# Antibody Fv design against a Paenibacillus acyl carrier protein

The target is acyl carrier protein from Paenibacillus: MVTRKKIEEKIKILLQEILIHPSDGIEKIKIEDIILDSLDYLKLLVQIEKDFGIEIEDKYWDNVEFNVSHIVNYLYNLEFTK

The starting Fv, numbered sequentially along each chain: VH: EVQLVQSGRGLVRPGGSLRLSCAASGFTFSDYDMSWVRQGPGMGLEWVSTIDDDGENTYYVDSVKGRFTISRDNSKDTLFLHMTSLRAEDTAVYYCAKIKSEHIYDFYFDSWGQGTLVTVSS VL: DIVMTQSPSTLSASVGDRVTITCRASQSINNVLAWYQQKPGKAPKLLMYKASTLHTGVPSRFSGSGSGTEFTLTISSLQTDDFATYYCQKNYGNRLTFGPGTKVEIK

This is the structural model for those sequences.
């Protein structure tokens, strides 16, 4: 089932595929501590749409101030009742 | 070979309680989310409940919330459904099923138990 | 919650016929849908997932298509083993919903 933990695990896998020099132990880094440049952030959004089969809202494409934590929250809340 | 072997049939009166079990083999049970799905006489399939692989999260159809409790024992590869305050509309064949997911948002049942008939009748 | 419908509810067909079953969802968030086959007195069996991917061991006469709110299951040439009830299934908000089923009967 969909949980924040499973979304974070998938996002970290995608980041290992996207980053030119992936950090050793990225799976151990808290999602809120991950820092992306604007290009890697956009690459992440493209891969999320592809892998999750969704269309991400324009505001996440247009505003690079959103960090990885905002995307995780968006994906968690996308289809949920709490 | 994946196998899900369920407990035998149950007959209870309205307001009664019953516990179903489902013994798993042929896969690493603790790696998979598990569900119960029921089918009333002459009726379609209805999802009842799901439990996550580690047992930390549980999910229920609204009609059984507060009455049914899904649980698992990963040391014994066994899934359970504890049913209380049973009603006539709970009469069904109950299937346990193994969830598989390739994406975060996809869930489908790749293996099913043989079914357990539960009859709630005065 | 998602409301699922299937059409037709019952279909009479002969061996060799092309059969098409439709599943509709009340809303669309993704293109993920599964199909199951069930024979009387038996547990359901997975036929397809992600709308069009055949489960292992399912004959190639079964195919699936669709996206959004409308999905189809097609049997290109019906065989005697294919007389059964077919259910679609989607998930939404960690709830799983089945369609009401389509019964395929011998004509």

All structures and binding changes here are computed predictions, not measurements.

## Round 1: light I29N and L54R

Light Ile29 grazes target Glu79, while light Leu54 has no stable target contact. Predicted binding is unchanged, so the starting design remains the current lead. Light Asn29 hydrogen-bonds to Glu79 and light Arg54 makes no lasting contact: an added hydrogen bond need not bring a net benefit.

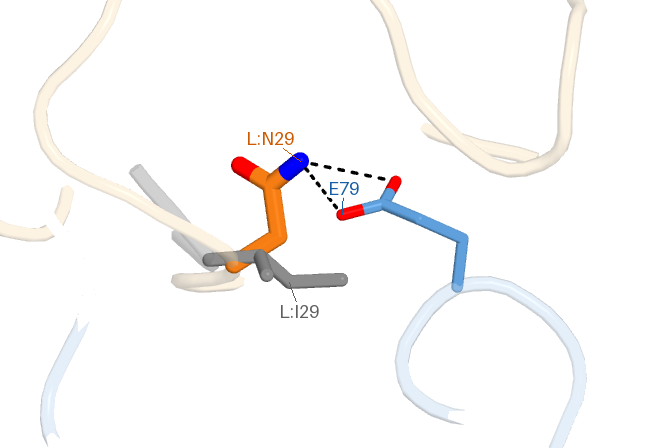
Light I29N beside target Glu79, with the old side chain gray, the new one orange and the target blue. Only one of the repeated predictions is pictured each time, with dashes for its possible hydrogen bonds; the text follows the consensus of the predictions, so the two can differ.

## Round 2: heavy D52L and light G93L

Heavy Asp52 brushes target Met1, Thr3 and Lys6; light Gly93 shares a backbone hydrogen bond with target Glu79. The pair brings a predicted loss and is dropped. The variant cannot be placed reliably, so contacts offer no explanation.

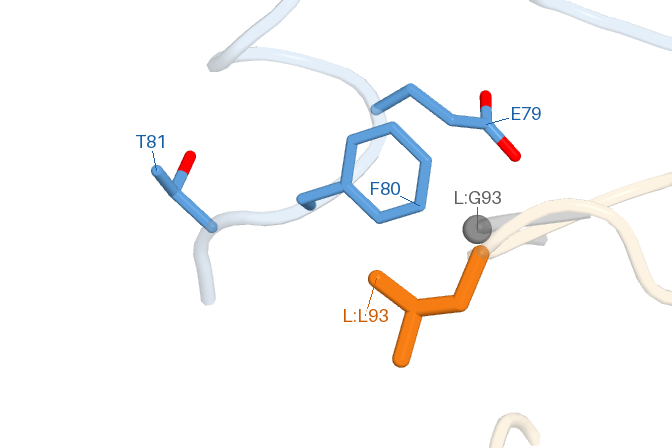
Light G93L with target Glu79, Phe80 and Thr81.

## Round 3: heavy I104V and Y105S

Heavy Ile104 rests against target Val2, Lys6, Ile7, Lys10 and Phe52. Heavy Tyr105 contacts target Val2, Phe52, Ile54 and Glu79 and hydrogen-bonds to the Leu75 backbone. A predicted loss leaves the lead in place. The new geometry is uncertain, but smaller side chains probably cover this largely hydrophobic patch less well.

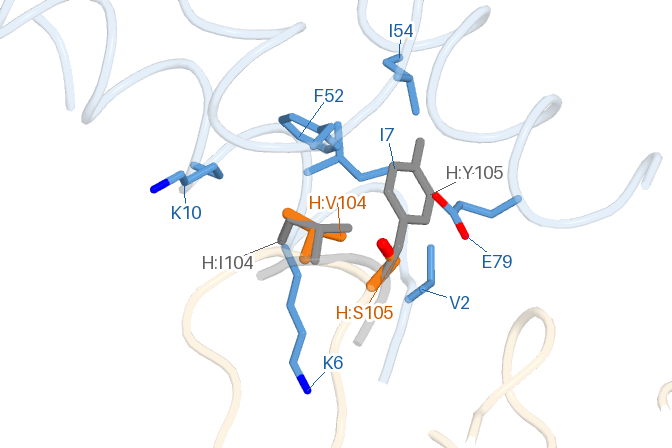
Heavy I104V and Y105S among target residues including Val2, Phe52 and Ile54.

## Round 4: heavy D33P and T50K

Heavy Asp33 forms a salt bridge with target Lys6 and a hydrogen bond to the backbone of target Met1, a residue heavy Thr50 also touches. The predicted loss is large, and neither replacement stays. No dependable structure emerges, but proline cannot supply aspartate's bonds, and lysine may add unwelcome positive charge near Lys6.

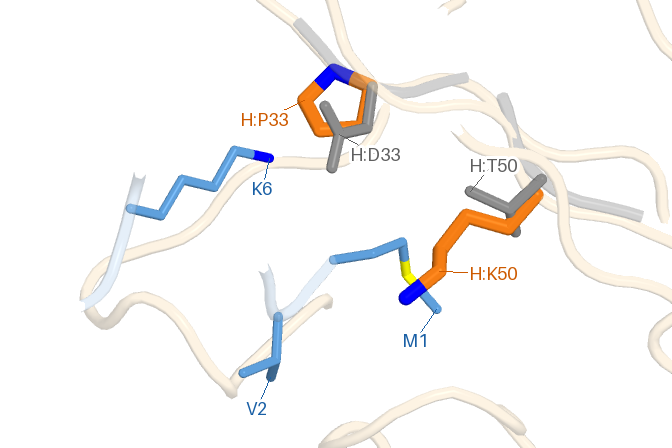
Heavy D33P and T50K, overlaid on the earlier pose, with target Met1, Val2 and Lys6.

## Round 5: light I29L and L96Y

Light Ile29 skims target Glu79, and light Leu96 lies against target Met1. Predicted binding holds level, and the lead stands. Light Leu29 grazes target Lys82, while light Tyr96 has no consistent contact. New interactions, including heavy Asp52 and Asn57 against Met1, may offset those lost.

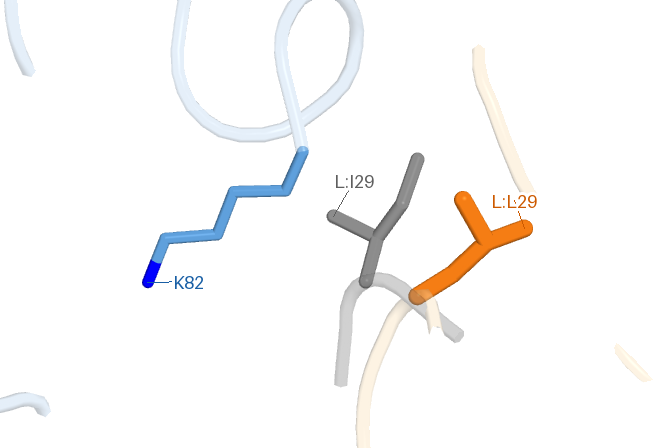
Light I29L near target Lys82, with the old binder overlaid on the new pose.

## Round 6: heavy Y105F and light N94Q

Heavy Tyr105 covers the hydrophobic patch and bonds to target Leu75. Light Asn94 contacts target Met1, Val2 and Phe80, hydrogen-bonding to the Val2 backbone. With no clear predicted change, the lead stays.

Heavy Phe105 loses the Leu75 bond but still covers the patch. Light Gln94 keeps the Val2 bond and adds one to the target Thr81 backbone, perhaps compensating.

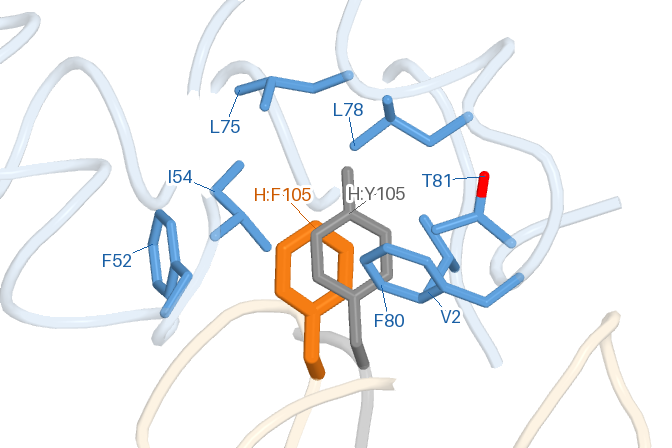
Heavy Y105F among target residues including Val2, Phe52, Ile54 and Leu75.

## Round 7: light V32F and G93A

Light Val32 has no stable target contact; light Gly93 bonds to the target Glu79 backbone. The result is a predicted gain, making this the current lead.

Light Ala93 still bonds to Glu79 through its backbone and now meets target Phe80, while light Phe32 grazes target Phe52. Heavy His103 gains a bond to the Phe52 backbone. Added nonpolar contact may help, though neither replacement is tested alone.

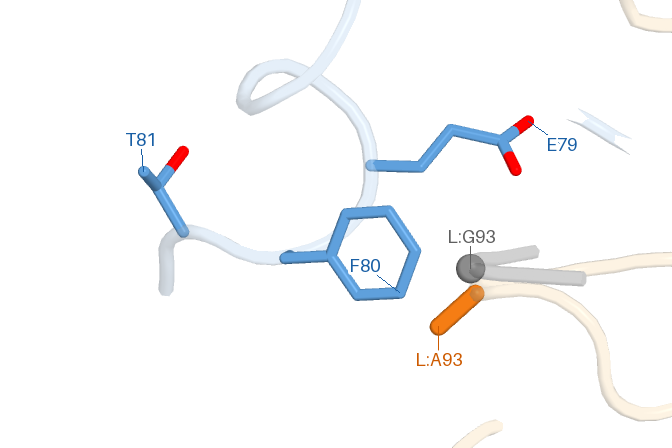
Light G93A with target Glu79, Phe80 and Thr81.

## Round 8: heavy D33S and Y59H

Heavy Asp33 bonds to target Met1 and Lys6, and heavy Tyr59 leans on Met1. A large predicted loss rules the pair out. The pose is unresolved, but as in round 4, removing the charge opposite Lys6 is a plausible contributor.

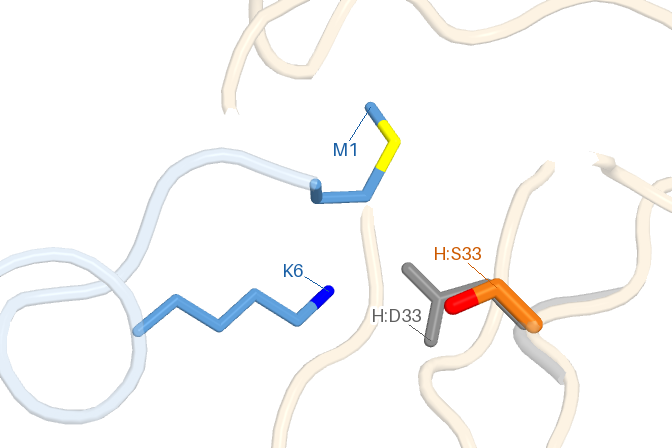
Heavy D33S, overlaid on the earlier pose, with target Met1 and Lys6.

## Round 9: heavy I99M and H103Q

Heavy Ile99 just reaches target Met1. Heavy His103 lies against target Asp51 and Phe52 and hydrogen-bonds to both backbones. Together the replacements give a predicted gain and are carried forward.

Heavy Met99 still only grazes Met1, and heavy Gln103 keeps the packing without the bonds. The benefit may be indirect: heavy Trp47 now meets Met1, and heavy Ile104 gains contact with target Val2 and Lys10.

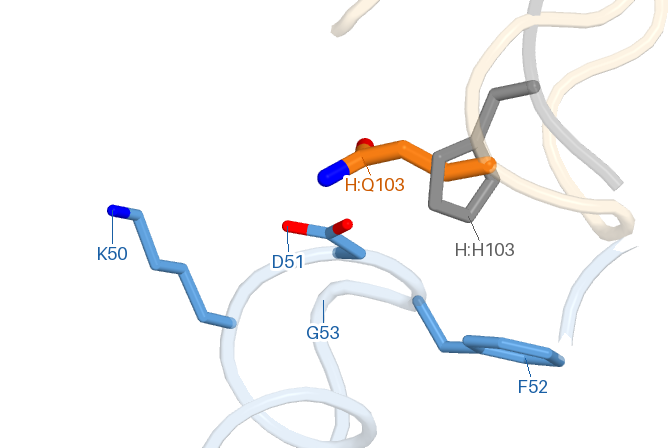
Heavy H103Q with target Lys50, Asp51, Phe52 and Gly53.

## Round 10: heavy F107L and light L96F

Heavy Phe107 contacts target Met1 and Val2; light Leu96 also touches Met1. This variant suffers a large predicted loss and is discarded. Both new side chains reach Met1, but heavy Leu107 misses Val2 and heavy Trp47 leaves Met1. Redistributing bulk may spoil the fit around that methionine.

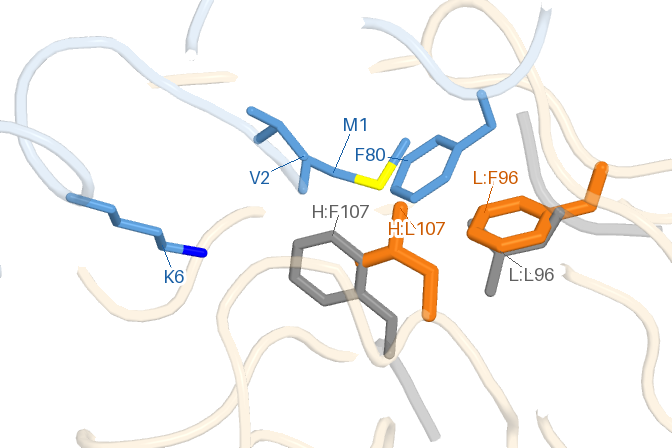
Heavy F107L and light L96F with target Met1, Val2, Lys6 and Phe80.

## Round 11: heavy Y105F and light N30Y

Heavy Tyr105 spans the hydrophobic patch and bonds to target Leu75; light Asn30 brushes target Gly53 and Ile54. The outcome is a predicted loss, so the lead holds.

Heavy Phe105 packs without the hydrogen bond, light Tyr30 meets Ile54, and a salt bridge from heavy Asp54 to target Lys5 disappears. Since Y105F is also part of the neutral pair in round 6, the missing hydroxyl may be only part of the reason.

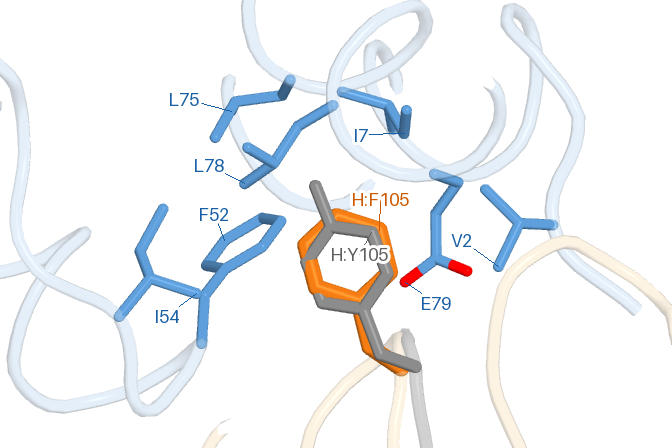
Heavy Y105F among target residues including Phe52, Ile54, Leu75 and Leu78.

## Round 12: light N91W and Y92A

Light Asn91 skims target Met1, Val2 and Glu79, while light Tyr92 rests on Glu79. A large predicted loss follows, and both are retained unchanged in the lead. Light Trp91 takes over the Glu79 packing as light Ala92 recedes. Heavy Asp33 and Asp54 lose their salt bridges while heavy Asp53 gains one, suggesting a shifted target.

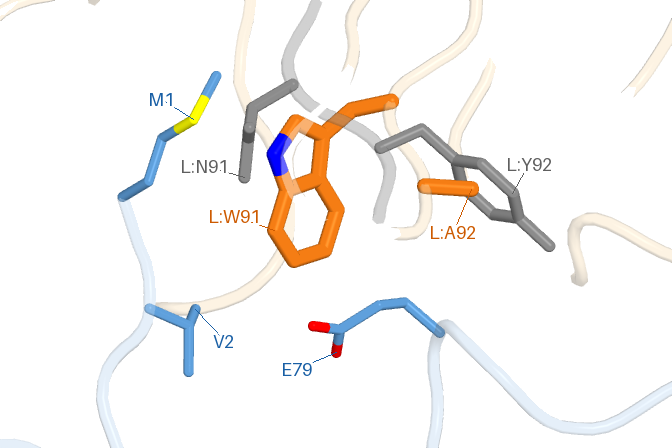
Light N91W and Y92A with target Met1, Val2 and Glu79.

## Round 13: heavy T50M and Y105N

Heavy Thr50 touches target Met1, and heavy Tyr105 covers the patch around target Phe52. The pair is dropped after a large predicted loss. No trustworthy pose is available, but small, polar asparagine is probably a poor substitute for an aromatic ring here.

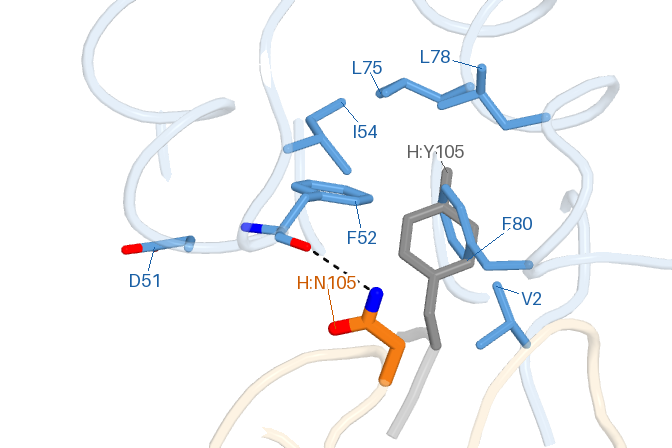
Heavy Y105N among target residues including Val2, Phe52, Ile54 and Leu78.

## Round 14: heavy E102L and light N91Y

The heavy Glu102 backbone hydrogen-bonds to target Lys10; light Asn91 grazes target Met1, Val2 and Glu79. The predicted loss is large, leaving the lead unchanged. With the placement uncertain, lost negative charge near Lys10 and crowding at light 91 are only possibilities.

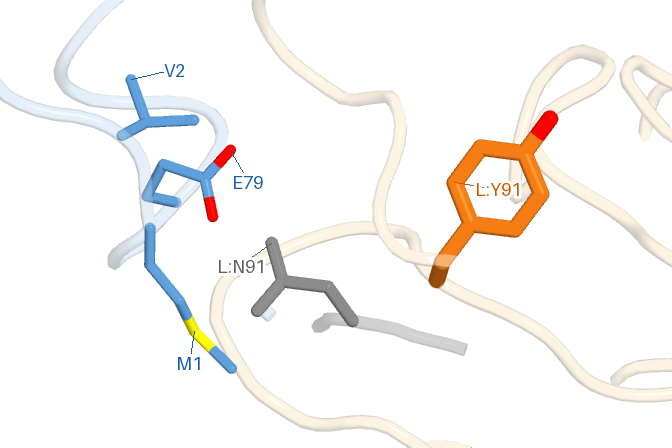
Light N91Y with target Met1, Val2 and Glu79.

## Round 15: heavy F107L and light Y92R

Heavy Phe107 sits against target Met1 and Val2, and light Tyr92 against target Glu79. A predicted gain makes this the current lead.

Heavy Leu107 contacts only Met1, which heavy Met99 now also packs against. Light Arg92 merely brushes Glu79, though their opposite charges may help. F107L also appears in round 10's loss, so its partner replacement seems to matter.

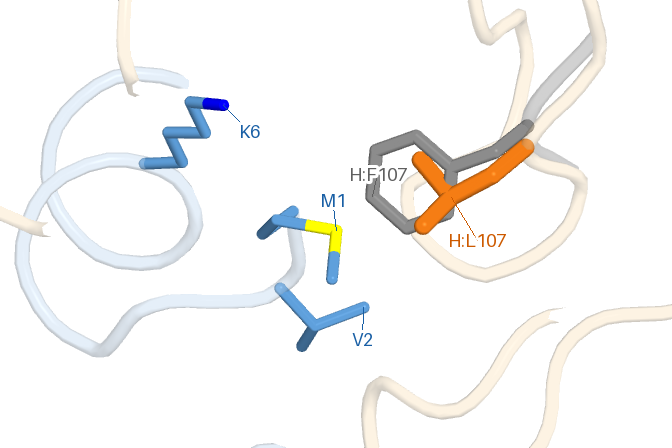
Heavy F107L with target Met1, Val2 and Lys6.

## Round 16: heavy T50M and light R92V

Heavy Thr50 contacts target Met1, and light Arg92 skims target Glu79. The round yields a large predicted loss, and the lead stands.

Heavy Met50 still meets Met1, while light Val92 grazes target Phe80 and Lys82. Heavy Asp33 loses its Met1 bond and heavy Met99 its Met1 packing, so the longer side chain at heavy 50 may displace the target's N-terminus. Losing arginine's charge could also contribute.

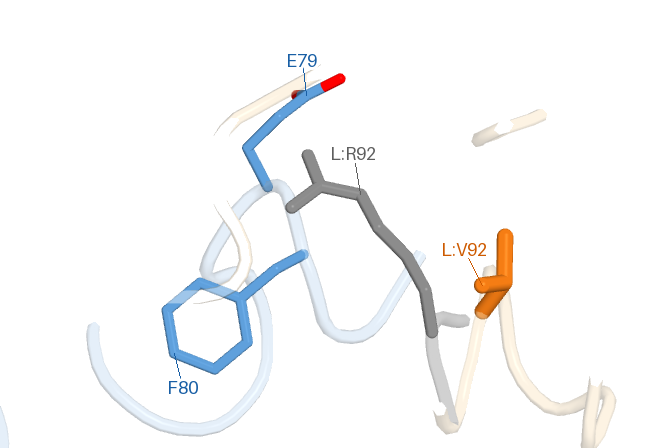
Light R92V with target Glu79 and Phe80.

## Round 17: light A93N and N94L

Light Ala93 bonds through its backbone to target Glu79 and touches target Phe80. Light Asn94 contacts target Met1 and Val2, bonding to the Val2 backbone. Both replacements enter the lead with a predicted gain.

Light Asn93 hydrogen-bonds to Glu79 through its backbone and to target Thr81 through its side chain. Light Leu94 lies against Glu79 and Phe80, and both its backbone and light Arg92 bond to Glu79. This network near the target's C-terminus probably outweighs the lost N-terminal contacts.

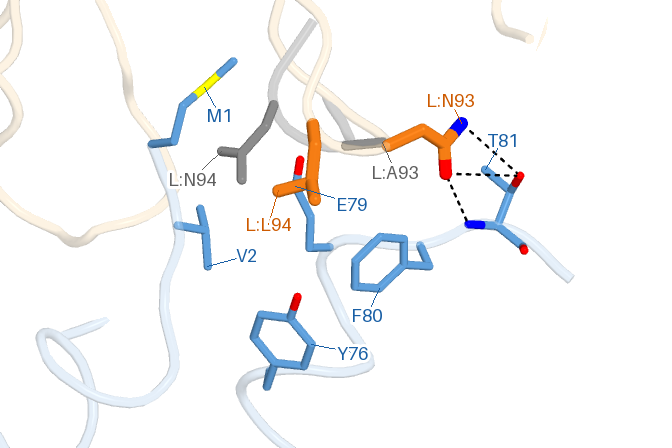
Light A93N and N94L among target residues including Glu79, Phe80 and Thr81.

## Round 18: heavy Y105V and light N93S

Heavy Tyr105 contacts target Val2, Phe52, Ile54 and Leu78 and bonds to Leu75; light Asn93 bonds to target Glu79 and Thr81. The variant shows a large predicted loss and is set aside. Its pose is unreliable, but the shorter side chains plausibly fall short of both patches.

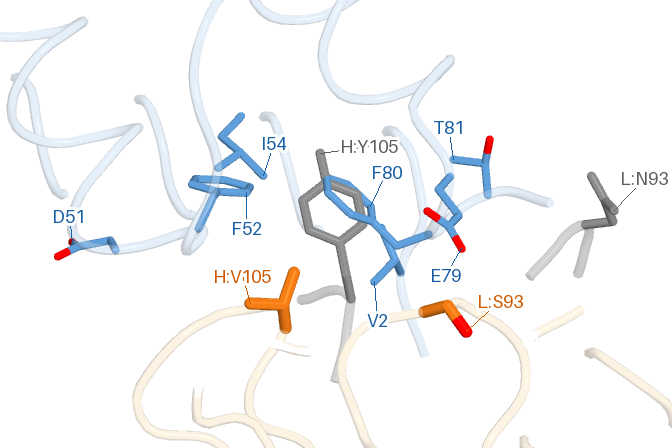
Heavy Y105V and light N93S among target residues including Phe52, Ile54, Glu79 and Thr81.

## The final design and what the target favors

The best design is the round 17 lead: VH: EVQLVQSGRGLVRPGGSLRLSCAASGFTFSDYDMSWVRQGPGMGLEWVSTIDDDGENTYYVDSVKGRFTISRDNSKDTLFLHMTSLRAEDTAVYYCAKMKSEQIYDLYFDSWGQGTLVTVSS VL: DIVMTQSPSTLSASVGDRVTITCRASQSINNFLAWYQQKPGKAPKLLMYKASTLHTGVPSRFSGSGSGTEFTLTISSLQTDDFATYYCQKNRNLRLTFGPGTKVEIK

It carries heavy I99M, H103Q and F107L and light V32F, Y92R, G93N and N94L. Its interface is confidently modelled, and its predicted gain over the start is large.

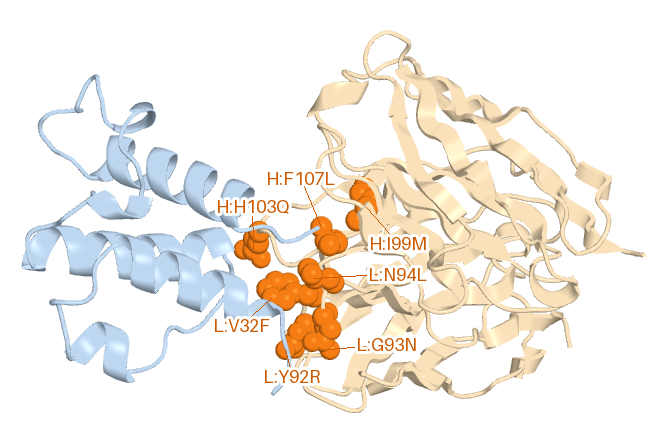
The final complex, with the target pale blue, the binder pale orange and side chains that differ from the start as orange spheres.

Because replacements come in pairs, preferences at single positions are inferences. The predictions favor substantial hydrophobic side chains over target Val2 and Phe52, supplied by heavy Ile104 and aromatic Tyr105, with heavy Gln103 and light Phe32 at the patch's edges. They favor acidic heavy Asp33 and Asp54 opposite target Lys6 and Lys5, and a pocket for target Met1 lined by compact heavy Thr50, heavy Tyr59, and leucines at heavy 107 and light 96. Along target Leu78 to Thr81, they favor hydrogen-bonding side chains at light 92 and 93 beside a nonpolar one at light 94.

The predictions argue against removing the charge at heavy 33, lengthening heavy 50, placing a large aromatic at light 91, or trading the ring at heavy 105 for a small side chain.